Mutations in a minibinder against the DsbD N-terminal domain-containing protein

The target was a thiol:disulfide interchange protein DsbD N-terminal domain-containing protein from Streptomycetaceae.

Target sequence: MRTHRRRRRSAPAWSCSWAWVAATVVALGGCGSTRETASAPAPPTASVTASGVTVTAVLRLPHDGRRELEVTFAPQPGFHIYGVDLPEGGVDGLGIPTRIGVRGDLAADGTPATGSSTRLLRLTGLATELPVYPDGPVMFTLPVRRTGGHRAEVVVTYGACSANACLKPEVDKAIPLDLR

Starting binder sequence: QTVLEQAEGMSEDEFEEFAKEELKKAGLPPDEKLSAFLQYNQGLPLEKIKKNFARFIKAVKKKQ

Folding the sequences together gives this model.
Amino acid sequence: MRTHRRRRRSAPAWSCSWAWVAATVVALGGCGSTRETASAPAPPTASVTASGVTVTAVLRLPHDGRRELEVTFAPQPGFHIYGVDLPEGGVDGLGIPTRIGVRGDLAADGTPATGSSTRLLRLTGLATELPVYPDGPVMFTLPVRRTGGHRAEVVVTYGACSANACLKPEVDKAIPLDLR
Amino acid sequence: QTVLEQAEGMSEDEFEEFAKEELKKAGLPPDEKLSAFLQYNQGLPLEKIKKNFARFIKAVKKKQ
Repeated sequence: MRTHRRRRRSAPAWSCSWAWVAATVVALGGCGSTRETASAPAPPTASVTASGVTVTAVLRLPHDGRRELEVTFAPQPGFHIYGVDLPEGGVDGLGIPTRIGVRGDLAADGTPATGSSTRLLRLTGLATELPVYPDGPVMFTLPVRRTGGHRAEVVVTYGACSANACLKPEVDKAIPLDLR
Repeated sequence: QTVLEQAEGMSEDEFEEFAKEELKKAGLPPDEKLSAFLQYNQGLPLEKIKKNFARFIKAVKKKQ
């Protein structure tokens, strides 16, 4: 013999009602201002995606009398790039060092710096360990000065790898940057 | 005669057979080690791969 328990319901069913948004124009101090953002020009910027990495260069506005070029390497998910301290031939002939430079109407005024740290990664099936940045974007700053014109190139070297594959490296890849 | 000098002029297939023999001489399983090495050289020109392999095999010999 099954006991039947009755549960209380107290949810009223509502039919929708339209609210008049009366033309109670809340005091229209809000003219539909079409104010364009013309305050400061955007900093010179260039971006390219090649071999599984999006490279974005931004010439920061001057700060404390100095200029910095910001270069961000964003590998596709699951891929990483190698440390800047890697020798030109890699370790045991393995690994592509990350490099950043400029030419044309920019000159380097220091060495690249980053807040990102590398870890040693042991290569699958090999004894070699390589310094790699964490997955995701890696941002570098390079002190620069302008040399009089407005046409520069950001020159980058990188190679992106996953645990199982490497993408084609880019060596001395030039990214045009209009400094105006 | 260096490993790099011996590899000069080889096609991709010739180089892979050469590299297997060099790995075998170094006491390594040639198929496994060449496959791993080539994984980390994907997308490189053959001449660069030859240079990297010469460095790799030299390092293998140093480590015993």

All structures and effects described here were computed rather than measured, and real binding may differ.

Mutant 1 combined Q39K and Q42V. Binder Q39, in helix 3, had rested against target N164 and hydrogen-bonded to its backbone, while Q42, in the following loop, had bonded to the backbone of target C166. The pair was predicted to stabilize the complex and gave the new working design. Both bonds disappeared, with K39 only grazing target T124 and A163 to C166, and V42 grazing C166 to P169. These contacts did not explain the gain, and neither mutation could be credited alone.

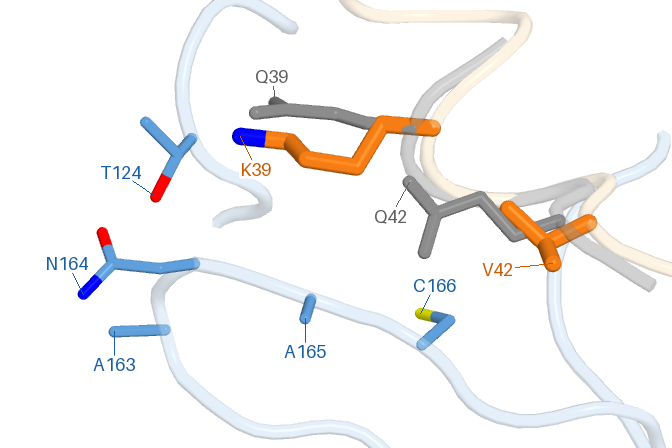
Q39K and Q42V with target T124 and A163 to C166, showing old side chains in gray, new ones in orange and target residues in blue. The close-ups each come from a single predicted structure, whose polar contacts are dashed; the text follows the consensus of the predictions, so the two can differ.

Mutant 2 introduced N52L in helix 4, where the asparagine had lain against target G93. Predicted stability was essentially unchanged, and the working design stayed as it was. L52 reached target G89 as well, and binder N41 and R55 gained bonds to the target backbone, but binder A36 and R55 lost some packing. The gains and losses may have cancelled.

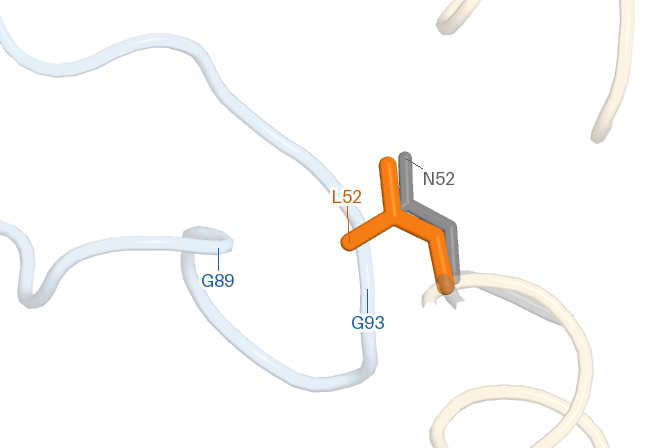
N52L with target G89 and G93.

In mutant 3, N41W replaced a loop residue that had only brushed target L94. It was predicted to destabilize the complex severely and was dropped. No reliable binding pose emerged, perhaps because the rigid indole was too large for the space beside the target loop.

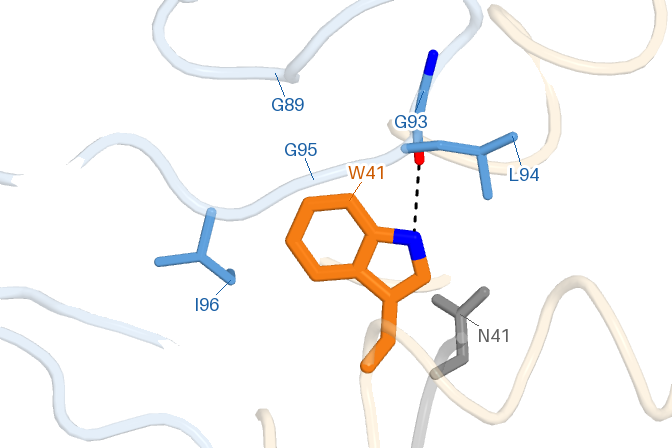
N41W with target G89 and G93 to I96.

Mutant 4 carried A59L, at a helix 4 alanine that had sat against target D92. Strong destabilization was predicted, and alanine was retained. The binder could not be placed with confidence. A larger nonpolar group may have crowded the aspartate and shielded its charge from water.

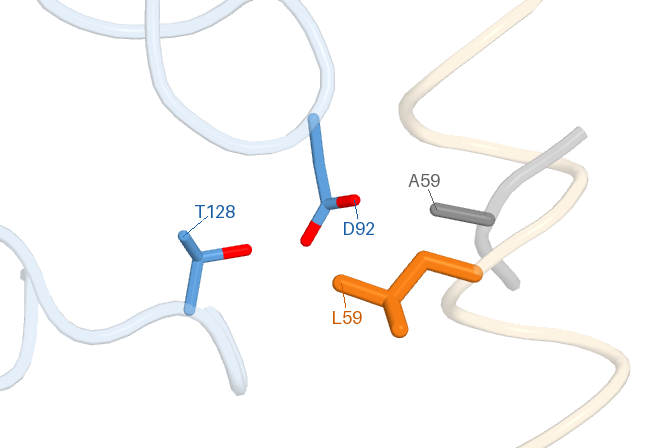
A59L with target D92 and T128.

Mutant 5, A36Q, altered a helix 3 residue that had nestled against target G125 and L126. The mutation was predicted to destabilize the complex and was not kept. Q36 retained both contacts and a few others formed nearby, but binder Y40 lost its hydrogen bond to the backbone of target T124. The longer side chain may have disturbed the close seating of the helix.

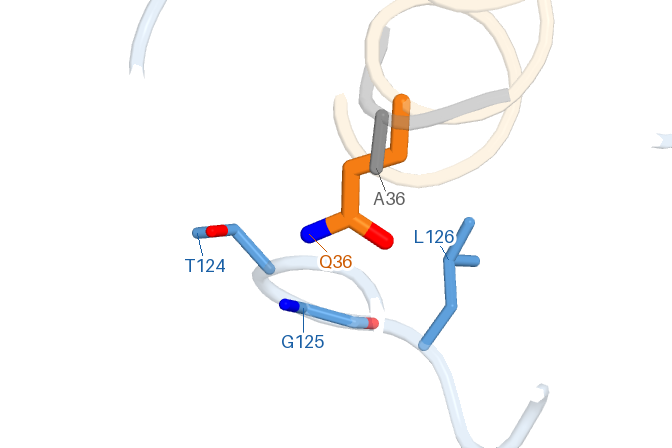
A36Q with target T124, G125 and L126.

In mutant 6, K39E reversed the charge of a residue that had lightly touched target T124 and A163 to C166. The prediction was a less stable complex, so lysine stayed. E39 did form a hydrogen bond to the backbone of target C166, but this may not have repaid the cost of drawing a carboxylate out of water.

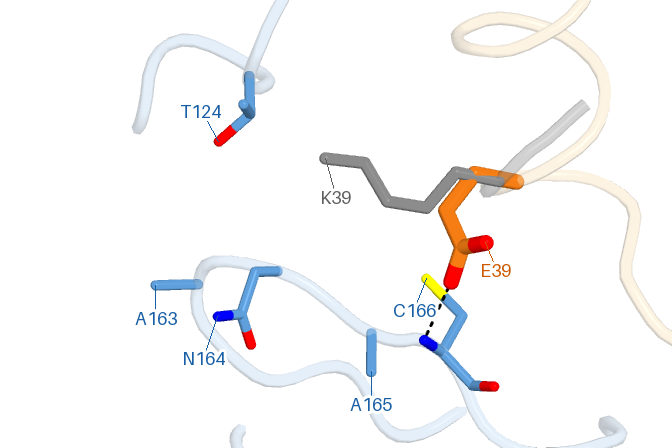
K39E with target T124 and A163 to C166.

Mutant 7 introduced Y40I in helix 3. The tyrosine had contacted target L123, L126 and C166 and bonded to the backbone of T124. This mutation was predicted to destabilize the complex greatly and was discarded. I40 touched target L94, L123 and C166 but lacked the L126 contact and the hydrogen bond. A short, branched side chain probably could not span this hydrophobic patch as the ring had.

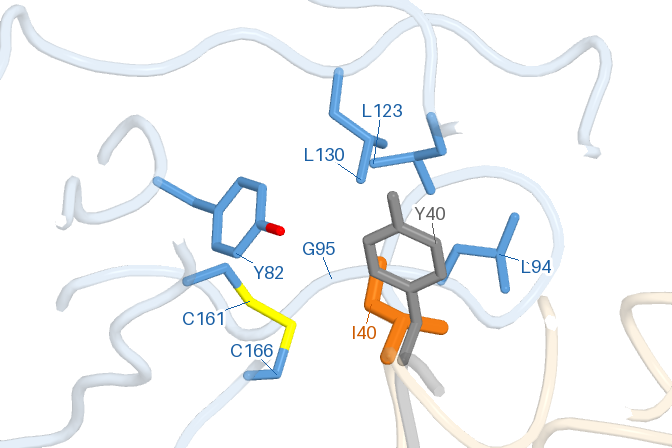
Y40I with target residues including L94, L123, C161 and C166.

Mutant 8 carried F56M, at a helix 4 ring that had pressed against target D92, L94 and L126. A large loss of stability was predicted, and phenylalanine remained. There was no dependable pose, which suggested that a flexible hydrophobic chain could not replace the broad, rigid face of the ring.

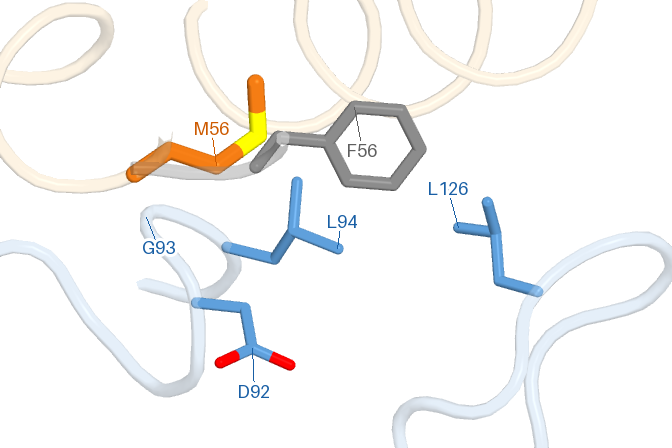
F56M with target D92, G93, L94 and L126.

In mutant 9, F37W enlarged a helix 3 residue that had leaned on target L94. The complex was predicted to be destabilized, leaving the working design unchanged. W37 reached both L94 and L126 of the target, while binder A36 lost L126. The bigger ring seemed to gain its contact at a neighbor's expense.

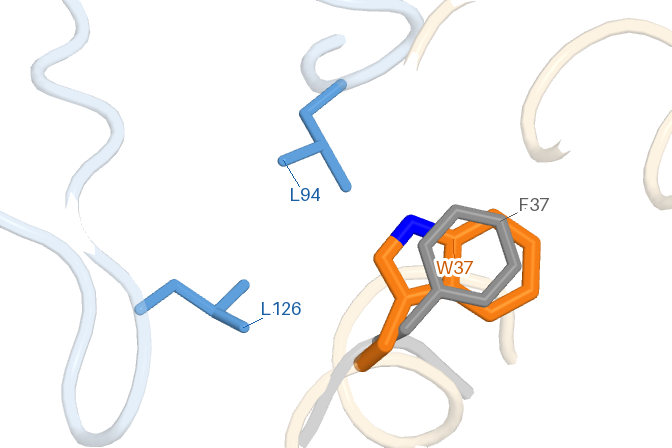
F37W with target L94 and L126.

Mutant 10, A36F, returned to the alanine beside target G125 and L126. It was predicted to destabilize the complex and was set aside. F36 met target L123 and L126, but despite some new contacts elsewhere, binder K33 and Y40 lost their bonds to the target backbone and F37 lost target L94. As with glutamine, the added bulk probably unseated helix 3.

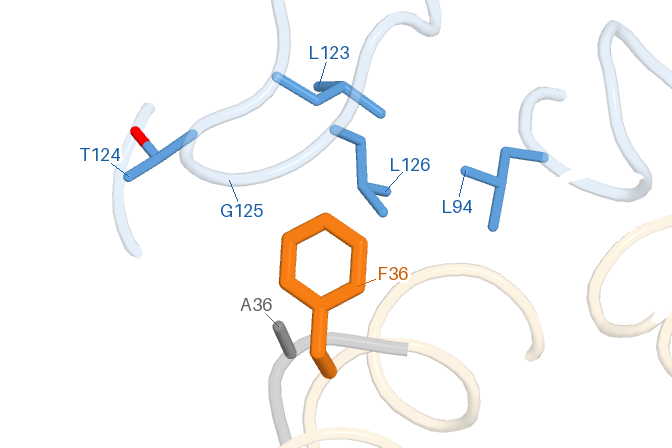
A36F with target L94 and L123 to L126.

Mutant 11 introduced K63R near the end of helix 4, where the lysine had formed a salt bridge with target D92. Arginine was predicted to stabilize the complex and joined the working design. R63 preserved the salt bridge and also lay against target A127. Its longer reach and flat guanidinium group probably allowed it to do both.

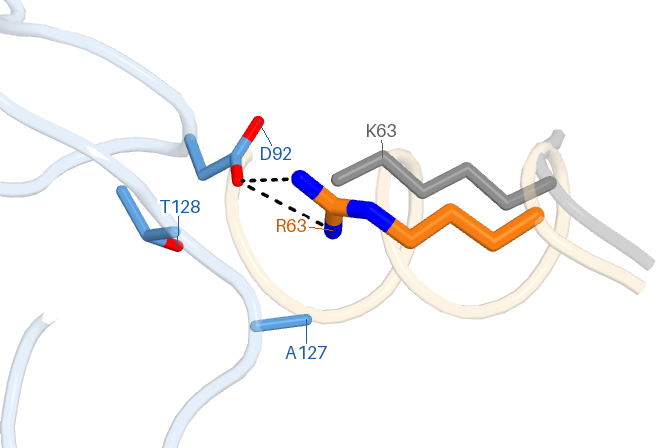
K63R with target D92, A127 and T128.

In mutant 12, F56A removed the ring that had contacted target D92, L94 and L126, at a position whose main chain now also bonded to that of D92. The mutation was predicted to be heavily destabilizing and was not adopted. No credible pose was found. Alanine could still offer the main-chain bond, so this result, like that for methionine, pointed to a need for the ring itself.

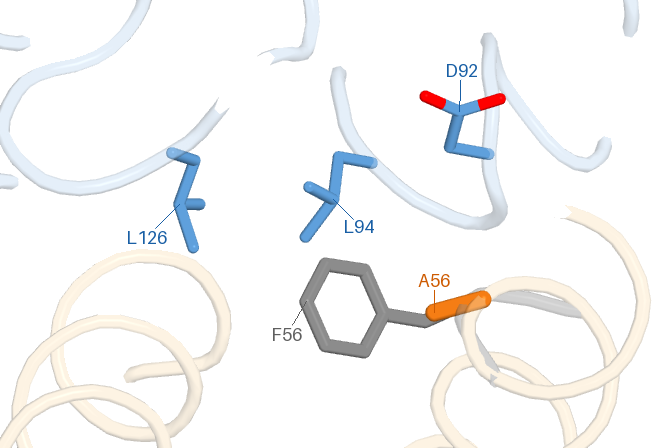
F56A laid onto the earlier design's pose, with target D92, L94 and L126.

Mutant 13 combined Y40S and R63I. Binder Y40 had contacted target L123, L126, C161 and C166 and bonded to the backbone of T124, while R63 had paired with target D92 and touched A127. Together the mutations were predicted to destabilize the complex severely, and neither was kept. S40 instead touched target L94 and bonded to the backbone of G95, and I63 retained only A127. A new salt bridge from binder K48 to target E88 apparently could not offset losing both the ring and the D92 pairing, though the two losses could not be separated.

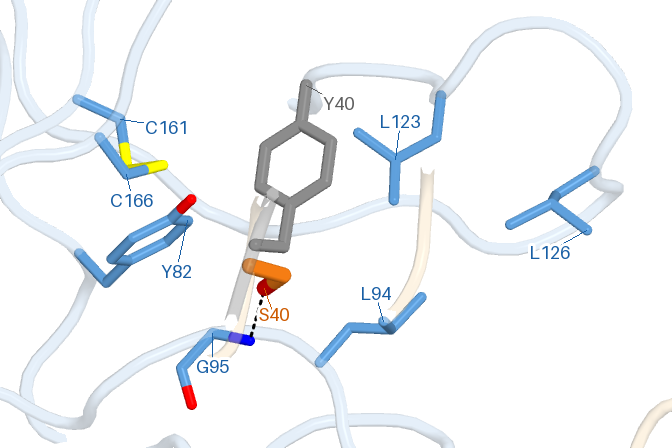
Y40S with target residues including L94, G95, L123, L126, C161 and C166.

Mutant 14, N41Q, lengthened the loop residue that had barely reached target L94. The prediction was a more stable complex, and this became the working design. Q41 hydrogen-bonded to the backbone of target G93, while binder Y40 gained target L94 and gave up its bond to T124. An extra methylene probably brought the amide within reach without the bulk of tryptophan. The result also suggested that Y40 mattered more for packing than for hydrogen bonding.

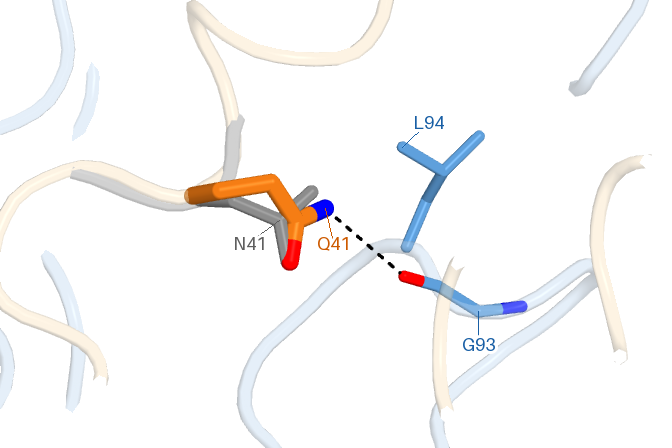
N41Q with target G93 and L94.

Mutant 15 paired N52S with A59H, at helix 4 residues that had rested on target G93 and D92, respectively. Strong destabilization was predicted, and both were discarded. Each kept its contact and added a hydrogen bond to the same partner, and binder Y40 regained its bond to target T124. However, Y40 lost target C161 and binder Q41 lost its bond to G93. Crowding at position 59 would fit the leucine result, although N52S may have contributed.

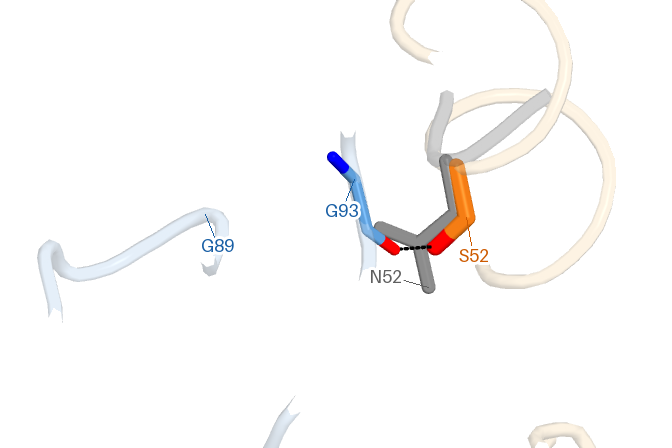
N52S with target G89 and G93.

Mutant 16 combined G43E and N52W. Binder G43, in the loop, had skimmed target K168, and N52 had lain against target G93. The pair was predicted to destabilize the complex greatly and was dropped. The pose was too uncertain to assign contacts. Tryptophan may have been too large where leucine had fitted, or the loop may have needed the flexibility of glycine.

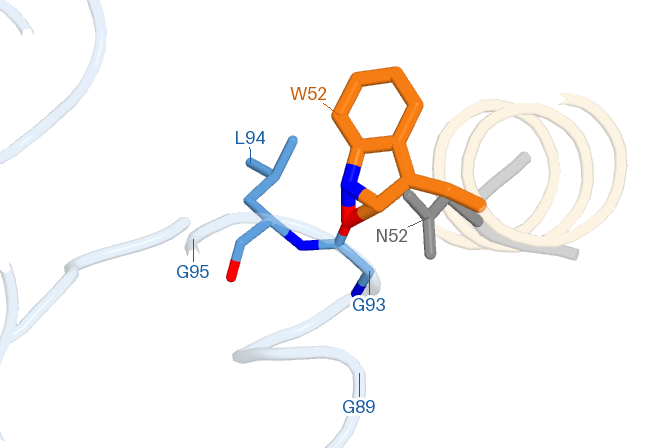
N52W with target G89, G93, L94 and G95.

In mutant 17, F37M replaced the ring that had leaned on target L94. A much less stable complex was predicted, so phenylalanine stayed. No trustworthy pose remained. Taken with the tryptophan result, this suggested that the site favored an aromatic ring of moderate size.

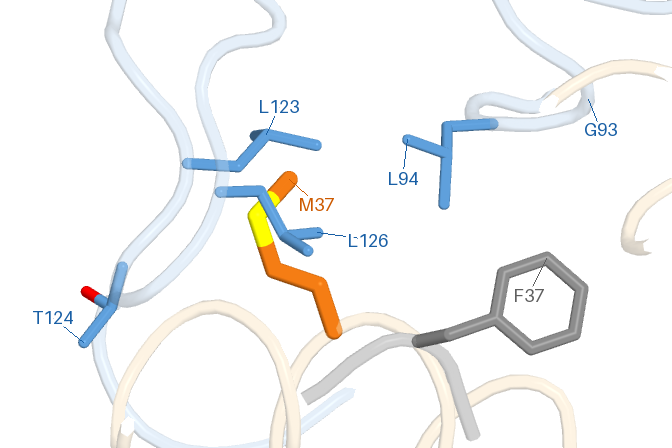
F37M laid onto the earlier design's pose, with target residues including L94, L123 and L126.

Mutant 18 introduced E16K in helix 2, at a residue with no persistent target contact. It was predicted to leave stability about the same and was not carried forward. K16 also stayed clear of the target, which probably explained the lack of effect.

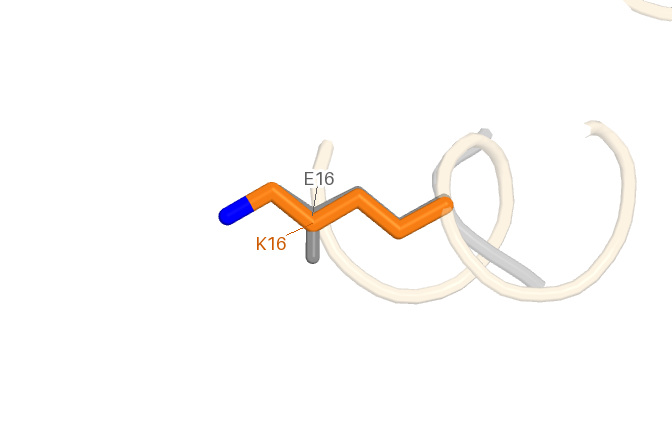
E16K, with no target residue close enough to be drawn.

The best design overall was mutant 14, which carried Q39K, N41Q, Q42V and K63R. Its complex was predicted to be far more stable than the starting one, with a confidently modelled interface.

Final binder sequence: QTVLEQAEGMSEDEFEEFAKEELKKAGLPPDEKLSAFLKYQVGLPLEKIKKNFARFIKAVKKRQ

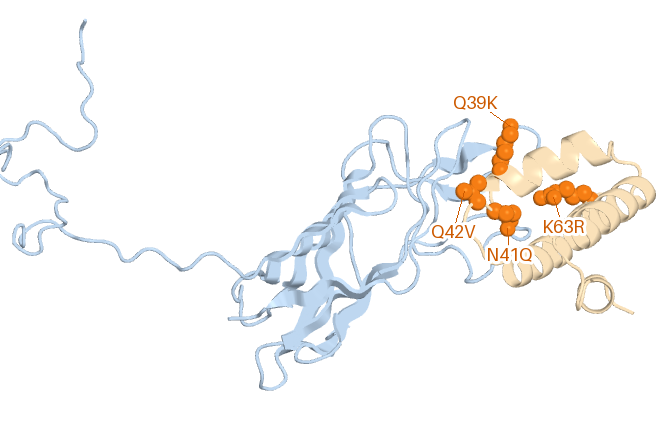
The whole final complex, with the target in pale blue, the binder in pale orange and side chains that differ from the start as orange spheres.

The predictions favored a binder that covered the hydrophobic loop residues of the target with aromatic rings: F37 on target L94, Y40 across L94, L123, L126, C161 and C166, and F56 on D92, L94 and L126. Alanine was preferred at binder positions 36 and 59, close against target G125 and D92, respectively. Around these, the predictions favored glutamine at binder position 41 to reach the backbone of target G93, arginine at 63 to pair with target D92 and touch A127, and K39 with V42 at the edge. Binder K33 also bonded to the backbone of target G125, while position 52 accepted asparagine or leucine.

The changes to avoid, by these predictions, were replacing any of the three rings with a nonaromatic side chain, enlarging either alanine, and placing tryptophan at binder position 37 or 41 or glutamate at 39. Added hydrogen bonds alone were a poor guide to predicted stability.